The starting design is a nanobody that sits against a group of strands and a neighbouring acidic loop and helix on its target, a DUF1902 domain-containing protein from Pedobacter. All three of its CDR loops take part, along with a framework residue. Every structure and outcome described here comes from a computational prediction, and no binding has been measured.

Target sequence: MKLSDYPSNKTVFSTIYVTRKNAPLTYVSIDEDGDIQALSDDEAEMEEAVIITVEQLLSIDPSLKTIDDIHNGASYDKDPESDIWVKS

Starting nanobody: QVQLQESGGGLVQPGGSLRLSCSASGSFYKIVMAGWYRQALGKQRELVANIFATPRPRYIDSVKGRFTISRDNAKNMVYLQMNSLKPEDTAVYFCNALFVSPRNPTVLDHYWGQGTQVTVSS

Here is the predicted structure of the unmutated complex.
């Protein structure tokens, strides 16, 4: 399964560092309920959390399209220099 | 609507350990993010640790290696295991969490606990 297989309006929890401050995305996870988190290495506080869509997430970081084994309970770390996602 | 209740604070000697607990109750879909803040007498409140729904904990430098944040999603509990305690860790510790609204999955609601005192003294 790829992230693009979700509905385009599927909600993603992220931070303003990723969505507004151009911080590199370094971590993506899907929990057992199918809820998605997408984070940078920045230490975000509660007020800095935001909800976006999968469509917005894929626009922010197109390298996410290379992950083809998405499932509930999966997580991935990215090397920001290589854009390679590695299952954690 | 949502209540956070801390427990586990107290008086401990330097080098000792405490485990703080935070229980979430009320009307919500899911805890997205949880954290612990602390406020020492006469200082501003500061972040200690936070964690998203999956295990990606973050810590301030002064507690790395000594404190561990964790959560039990089934019980809606958040924990802070505090080891190798130092006098400078003396503060009121507040639980803080971000919840998905039960009425609108695009809305995040933010709540604080009332705090629990931790005192590290020889």
């Amino acid at each position: 399964m790829k992230l693009s297989d979700y509905p385009s309006n599927k909600t993603v929890f992220s931070t303003i560092y990723v969505t507004r401050k151009n911080a590199p995305l370094t971590y993506v996870s899907i929990d057992e309920d199918g809820d998605i988190q997408a984070l940078s290495d920045d230490e975000a506080e509660m007020e800095e959390a935001v909800i976006i869509t999968v469509e917005q997430l894929l626009s922010i970081d197109p390298s996410l399209k290379t992950i083809d084994d998405i499932h509930n309970g999966a997580s991935y770390d990215k090397d920001p220099e290589s854009d390679i996602w590695v299952k954690s | 609507q949502v209540q956070l209740q801390e427990s586990g604070g107290g008086l401990v000697q330097p080098g000792g350990s405490l485990r703080l607990s935070c229980s979430a109750s009320g009307s919500f879909y899911k805890i997205v993010m949880a954290g612990w803040y602390r406020q020492a007498l006469g200082k501003q409140r500061e972040l200690v640790a936070n964690i998203f729904a999956t295990p990606r904990p973050r810590y301030i430098d002064s507690v790395k290696g000594r404190f561990t944040i964790s959560r039990d999603n089934a019980k809606n509990m958040v924990y802070l295991q505090m080891n190798s305690l130092k006098p400078e860790d003396t503060a009121v510790y507040f639980c803080n969490a971000l919840f998905v609204s039960p009425r609108n999955p695009t809305v995040l609601d933010h709540y604080w606990g009332q705090g629990t005192q931790v005192t590290v003294s020889s």

Residues are numbered sequentially along each chain, not by an antibody scheme. In CDR1, Tyr29 and Lys30 face a cluster of target aspartates, while Val32 rests on the target's Phe13. CDR2 lies over the target strands bearing Tyr27, Ser29, Gln37 and Leu39, and CDR3 covers the target's Phe13, Met46 and Ile51. Each design is compared with the parent sequence, meaning the best one found up to that point.

The first design carries K30G. In the parent, Lys30 forms salt bridges with the target's Asp31, Asp33 and Asp35. The mutation is predicted to destabilize the complex. Glycine makes no lasting contact with the target, and a new contact between the binder's Leu108 and the target's Ala49 does not compensate. The likely cost is the loss of a positive charge well placed among the carboxylates.

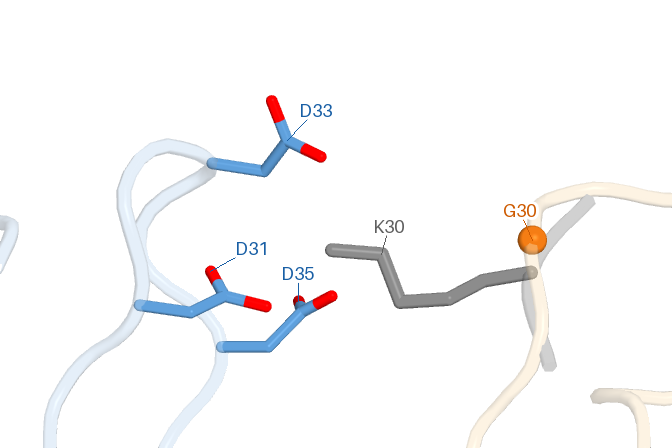
K30G is shown beside Asp31, Asp33 and Asp35, with the old side chain in gray, the new residue in orange and the target's residues in blue. Each close-up shows one of several predicted models, with close polar atoms joined by dashes; the text follows the consensus of the predictions, so the two can differ.

T54H changes a CDR2 threonine that hydrogen-bonds to the target's Ser29 and Gln37 and lies against Asp31. This design scores level with the parent sequence, which is retained. The histidine still touches Ser29, but its hydrogen bond goes to the target's Tyr27, apparently an even exchange of polar interactions.

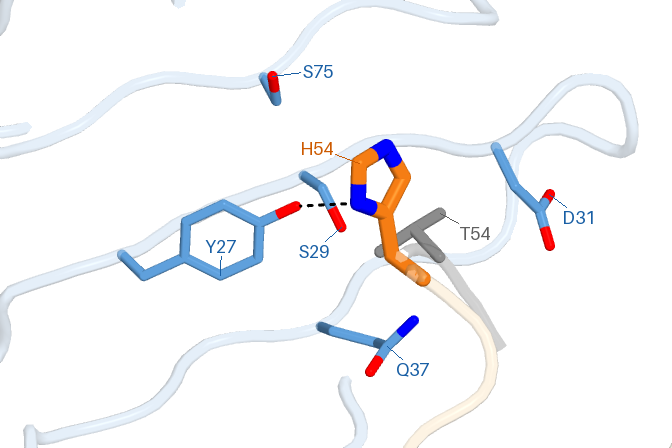
T54H appears among the target's Tyr27, Ser29, Asp31 and Gln37.

The next design combines N50Y and L108V. The binder's Asn50 hydrogen-bonds to the backbone of target Ala44, and its Leu108 rests on target Phe13 and Ile51. The pair underperforms in silico and is dropped. No reliable binding arrangement emerges, so there are no new contacts to interpret. Tyrosine may be too bulky for the asparagine's site, or valine too short for the leucine's, but the effects cannot be separated.

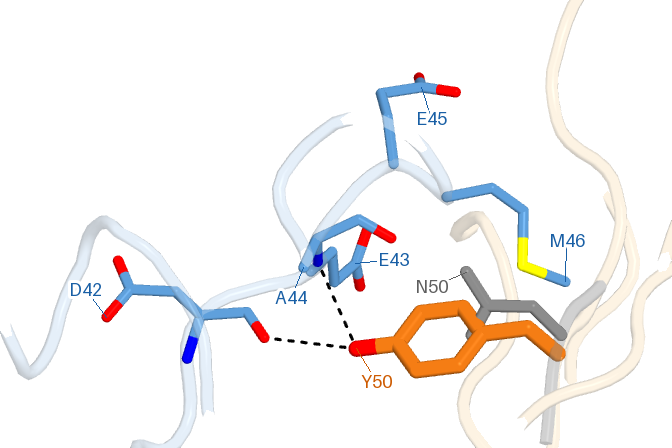
N50Y is shown against the target segment from Asp42 to Met46.

K30E reverses the charge of the lysine that pairs with the target's Asp31, Asp33 and Asp35. Predicted affinity falls, and the nanobody can no longer be placed on the target with confidence. A carboxylate would be expected to repel this cluster. Taken with the glycine result, this suggests that the site needs a positive partner, and Lys30 stays.

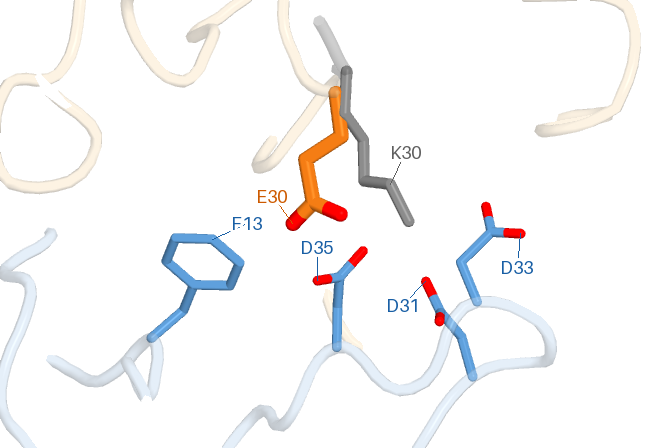
K30E is seen with the target's Phe13, Asp31, Asp33 and Asp35.

A53G removes a CDR2 methyl group that only grazes the target's Asp31 and Gln37. The mutation is predicted to be harmless, but brings no gain and is not kept. Glycine remains at the edge of Gln37 while nearby contacts shift. The binder's Thr54 loses its hydrogen bond to Gln37, and its Arg58 leaves the backbone of target Ser40 and forms salt bridges with Glu43 and Glu45. These changes seem to cancel.

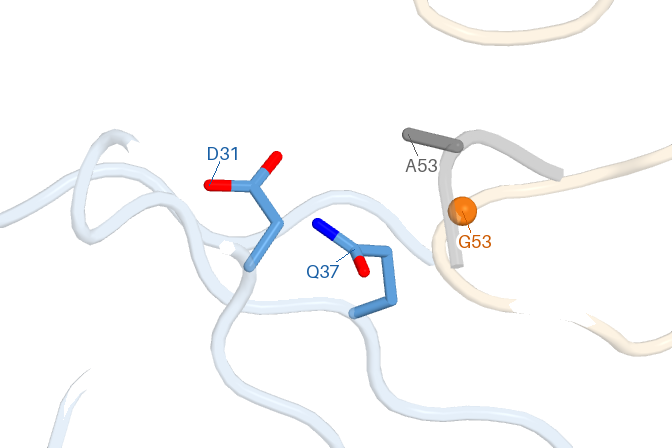
A53G lies next to the target's Asp31 and Gln37.

T54S trims the threonine that hydrogen-bonds to the target's Ser29 and Gln37. Predicted affinity is essentially unchanged, and the parent sequence stands. Serine bonds to Gln37 through both side chain and backbone and touches target Tyr27, but gives up Ser29 and Asp31. As with histidine, threonine's particular hydrogen bonds appear to be replaceable.

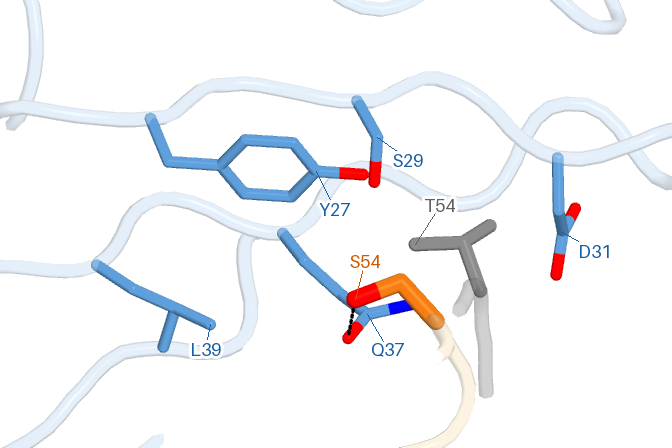
T54S is shown with the target's Tyr27, Ser29, Asp31, Gln37 and Leu39.

In CDR3, T106S alters a residue in glancing contact with the target's Thr11 and Ile51. The design scores about the same as the parent and is set aside. Serine brushes the same residues just as lightly, as might be expected at the rim of an interface. The binder's His110 loses contact with target Met46 at no evident cost.

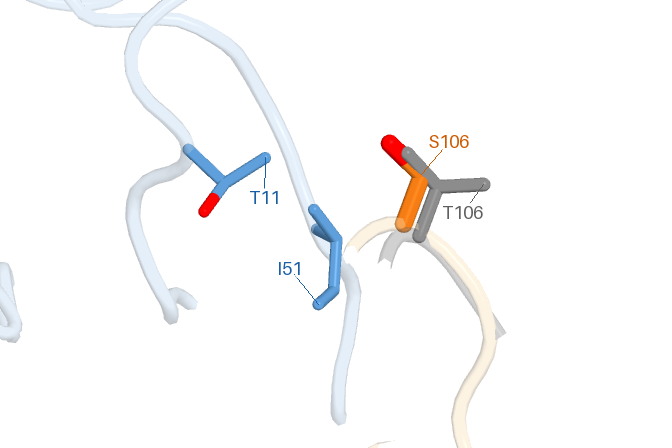
T106S appears near the target's Thr11 and Ile51.

M33L replaces a CDR1 methionine that lies against the target's Glu45 and Met46. The exchange is neutral in silico, so methionine remains. Leucine lets go of Glu45 but keeps Met46, which suggests that the nonpolar contact is the useful one and that either side chain can supply it.

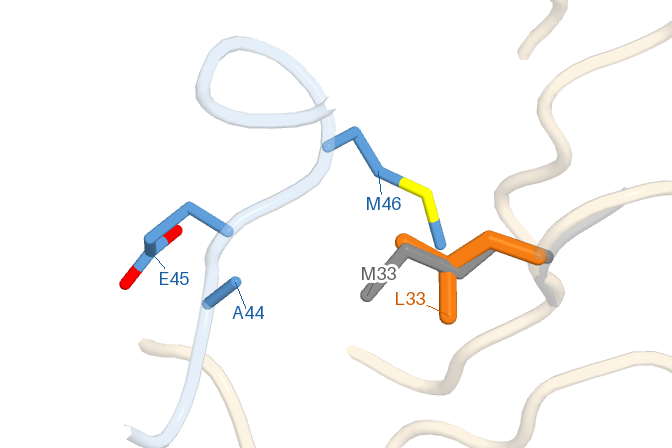
M33L is drawn with the target's Ala44, Glu45 and Met46.

M33Y puts an aromatic ring in place of the same methionine, beside target Glu45 and Met46. It is predicted to be harmful and is discarded. Tyrosine touches both residues, and the binder's Leu98 and Trp112 even gain contact with Met46, so the contacts do not explain the result. A rigid, bulky ring may simply fit less comfortably here than methionine or leucine.

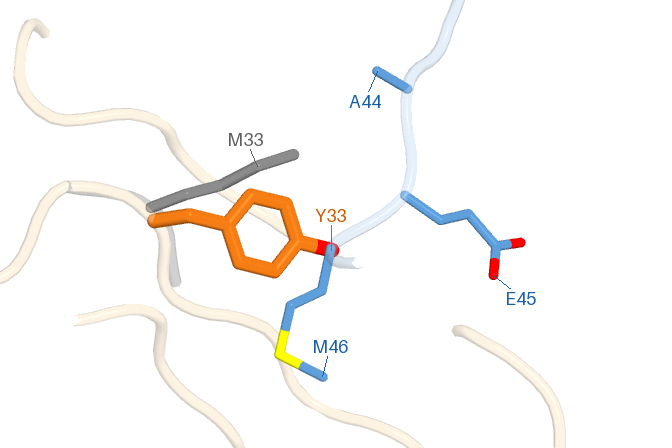
M33Y is drawn with the target's Ala44, Glu45 and Met46.

F52W enlarges the CDR2 ring that rests on the target's Gln37 and Leu39. Predicted affinity rises, and this design becomes the parent sequence. Tryptophan keeps both contacts and extends to target Thr15. Elsewhere, the binder's Tyr29 settles against target Asp35 and its Leu108 against Ala49, while its Thr54 backbone bonds to Gln37 and its Arg58 releases Ser40. The broader indole plausibly covers the face of the strands more fully.

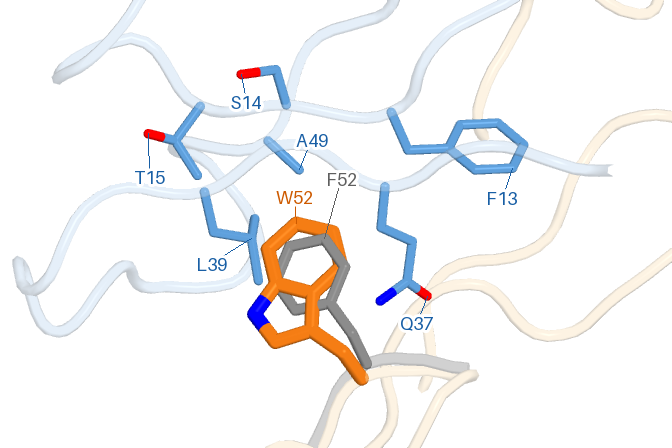
F52W is shown among the target's Thr15, Gln37, Leu39 and Ala49.

A53F follows at the adjacent position, where alanine now makes a backbone hydrogen bond to the target's Gln37. The mutation is predicted to stabilize the complex and is carried forward with Trp52. The new ring lies against target Phe13, Asp31, Asp35 and Gln37. Since removing the alanine's methyl group made little difference, the likely explanation is that phenylalanine fills space neither small residue could use, and finds an aromatic partner in Phe13.

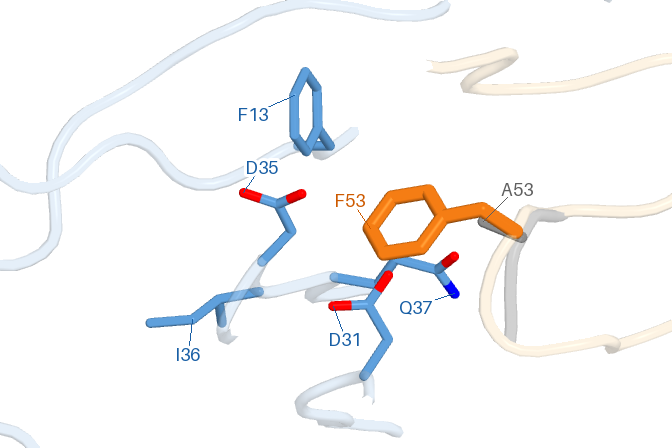
A53F is seen with the target's Phe13, Asp31, Asp35 and Gln37.

T54Y and R58K are introduced together. In the current parent, Thr54 hydrogen-bonds to the target's Ser29 and Gln37, and Arg58 leans on the target's Glu43. The design performs on a par with the parent in silico, and neither mutation is adopted. Tyrosine spreads over target Ser29, Ile30, Asp31, Gly73 and Ser75, bonding to the backbone of Gly73 and, through its own backbone, to Gln37. Lysine stays on Glu43 and bonds to the target backbone at Ser40 and Asp41. The wider footprint brings no net benefit, although one mutation could be masking the other.

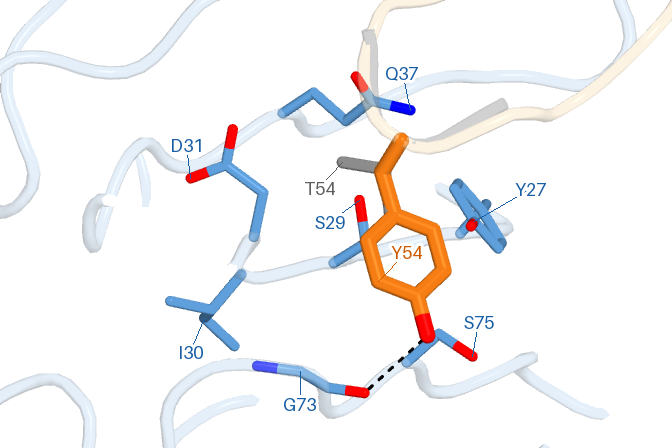
T54Y appears with the target's Ser29, Ile30, Asp31, Gln37, Gly73 and Ser75.

F53H substitutes a polar ring for the phenyl group lying on target Phe13, Asp31, Asp35 and Gln37. This design scores below the parent sequence, so Phe53 stays. Histidine still touches Phe13 and Asp31 and forms hydrogen bonds to Asp31 and Gln37, but loses Asp35. Hydrogen bonds at an interface must replace those made with water, and here they are probably worth less than the coverage of the larger, nonpolar ring.

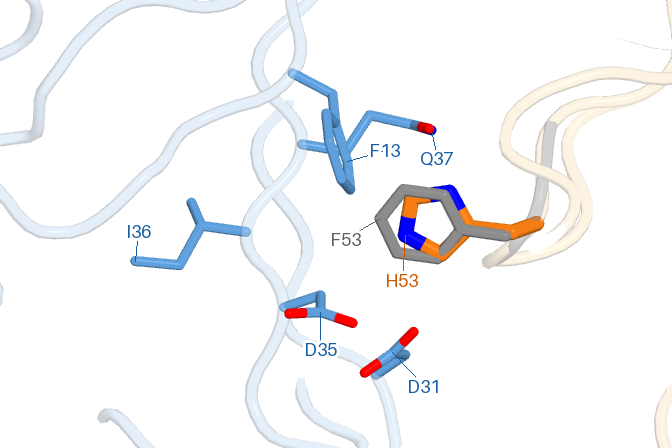
F53H is shown with the target's Phe13, Asp31, Asp35 and Gln37.

Another design pairs W52L with P105Y. The binder's Trp52 covers target Thr15, Gln37 and Leu39, whereas its Pro105 only skims Ile51. Together the mutations are predicted to destabilize the complex, and both are dropped. Leucine retains Gln37 and Leu39 but not Thr15, and the tyrosine makes only faint contact with target Thr11 and Ile51. Loss of the aromatic surface at position 52 is a plausible cause, though a penalty for replacing the CDR3 proline cannot be excluded.

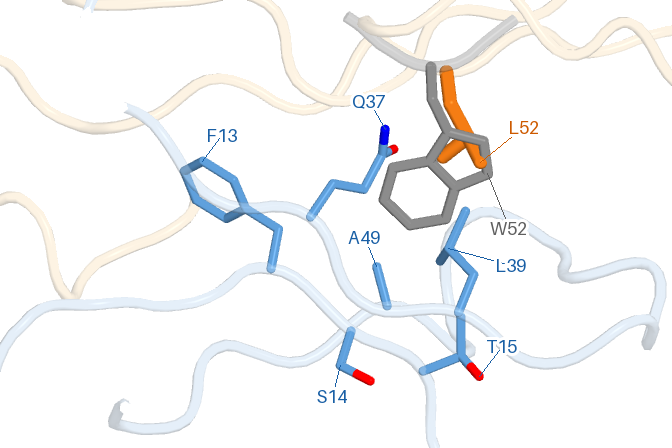
W52L is drawn among the target's Thr15, Gln37, Leu39 and Ala49.

W52Y changes only the tryptophan that spans target Thr15, Gln37 and Leu39. Predicted affinity holds roughly steady, and Trp52 is retained. Tyrosine touches Gln37 and Leu39, while the binder's Arg58 picks up target Asp41 and its Thr54 loses a hydrogen bond to Gln37. Because tyrosine gives up Thr15 without a clear penalty, that contact alone is unlikely to explain tryptophan's advantage over phenylalanine. An aromatic side chain somewhat larger than phenylalanine may be what suits the site.

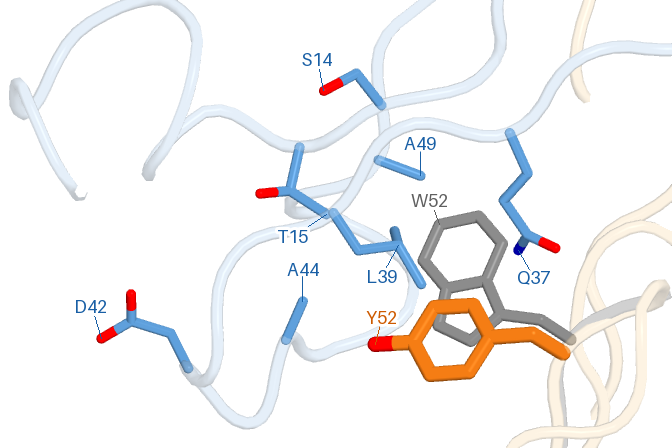
W52Y is seen with the target's Thr15, Gln37, Leu39 and Ala44.

T54I replaces the threonine bonded to target Ser29 and Gln37 with a nonpolar residue that is likewise branched at the beta carbon. The design outperforms the parent sequence in silico and takes its place. Isoleucine fits against target Ser29, Ile30, Asp31 and Gln37, with a backbone hydrogen bond to Gln37. Farther away, the binder's Tyr37, Asn50 and Leu98 close in on target Met46 as its Asn96 withdraws, and Tyr37 loses its hydrogen bond to target Glu45. Histidine, serine and tyrosine (the last alongside R58K) gave no gain at this position, so compact hydrophobic packing seems the likeliest benefit, perhaps aided by the rearrangement around Met46.

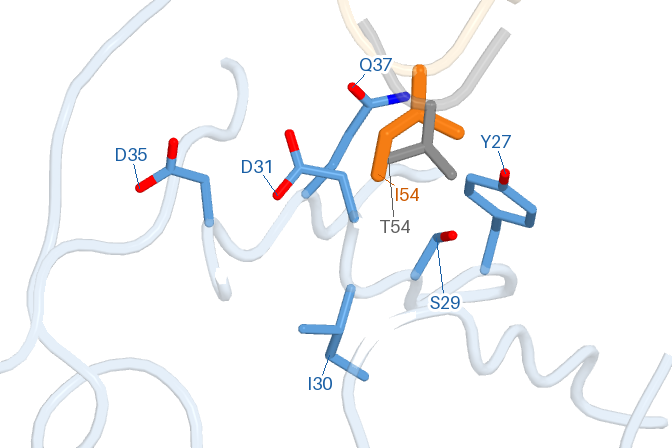
T54I is shown against the target's Ser29, Ile30, Asp31 and Gln37.

Y29H and H110N alter CDR1 and CDR3 at once. The binder's Tyr29 lies against target Asp35 and hydrogen-bonds to it, and its His110 rests on target Met46 and Glu47. The combination is predicted to be helpful, and both mutations enter the parent sequence. His29 keeps the hydrogen bond without the packing, Asn110 scarcely reaches Met46, and the binder's Asn50 also loses touch with that methionine. These sparser contacts do not account for the gain, and neither mutation can be credited on its own.

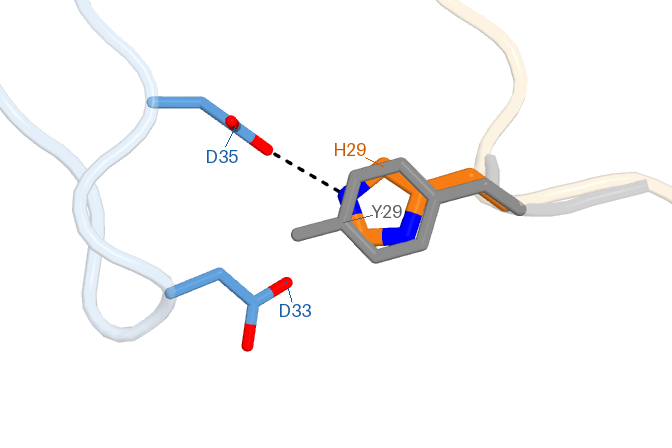
Y29H appears beside the target's Asp33 and Asp35.

L108F enlarges a CDR3 leucine that by now contacts the target's Phe13, Ala49, Val50 and Ile51. The design scores neither clearly above nor below the parent, and leucine is kept. Phenylalanine touches the same residues, which suggests that leucine already covers this hydrophobic patch adequately.

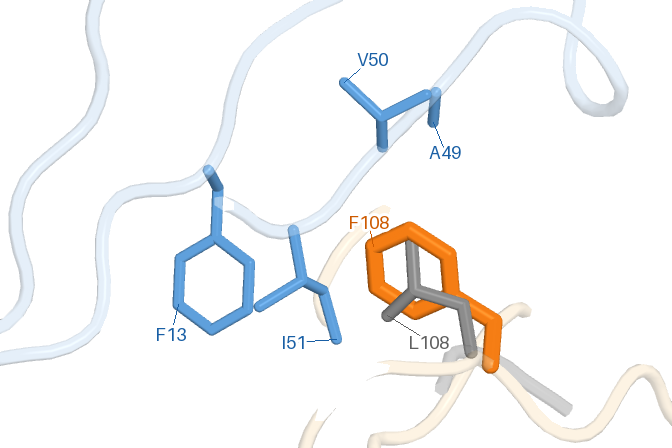
L108F is shown with the target's Phe13, Ala49, Val50 and Ile51.

The best design overall carries Y29H, F52W, A53F, T54I and H110N. It scores far above the starting nanobody, and its interface is predicted with confidence.

Final nanobody: QVQLQESGGGLVQPGGSLRLSCSASGSFHKIVMAGWYRQALGKQRELVANIWFIPRPRYIDSVKGRFTISRDNAKNMVYLQMNSLKPEDTAVYFCNALFVSPRNPTVLDNYWGQGTQVTVSS

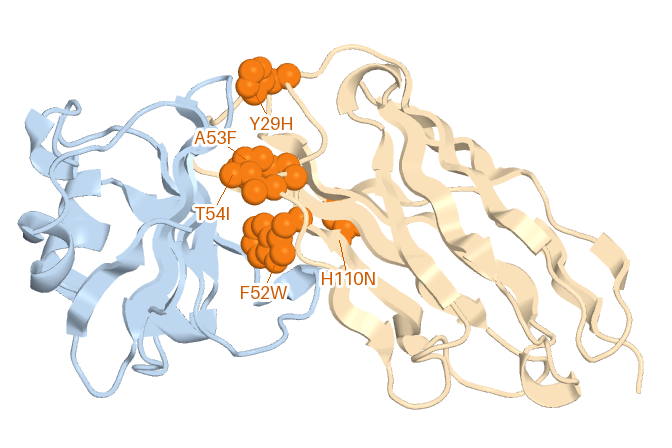
The whole final complex is shown with the target in pale blue, the nanobody in pale orange and the side chains that differ from the start as orange spheres.

Against this target, the predictions favor a binder that combines a well-placed positive charge with close nonpolar packing. The charge is Lys30, facing the target's Asp31, Asp33 and Asp35, with a hydrogen-bonding neighbour at binder position 29. The clearest packing gains lie in CDR2, around the target's Gln37: tryptophan or tyrosine at position 52, phenylalanine at 53 and isoleucine at 54. Around this core, the binder's Val32, Val100 and Leu108 cover target Phe13, with phenylalanine serving equally at 108, and its Met33, Tyr37, Asn96 and Leu98 surround target Met46. The binder's Asn50 and Arg58 supply polar contacts to the target's acidic loop.

The predictions argue against removing or reversing the charge at binder position 30, placing tyrosine at 33 where methionine or leucine fits, and trading the phenyl ring at 53 for histidine. They also disfavor N50Y with L108V and W52L with P105Y, though only as pairs. Extra contacts and hydrogen bonds are not in themselves a sign of improvement: even on this acidic surface, the modelled complex gains most consistently from nonpolar side chains of suitable size and shape in CDR2.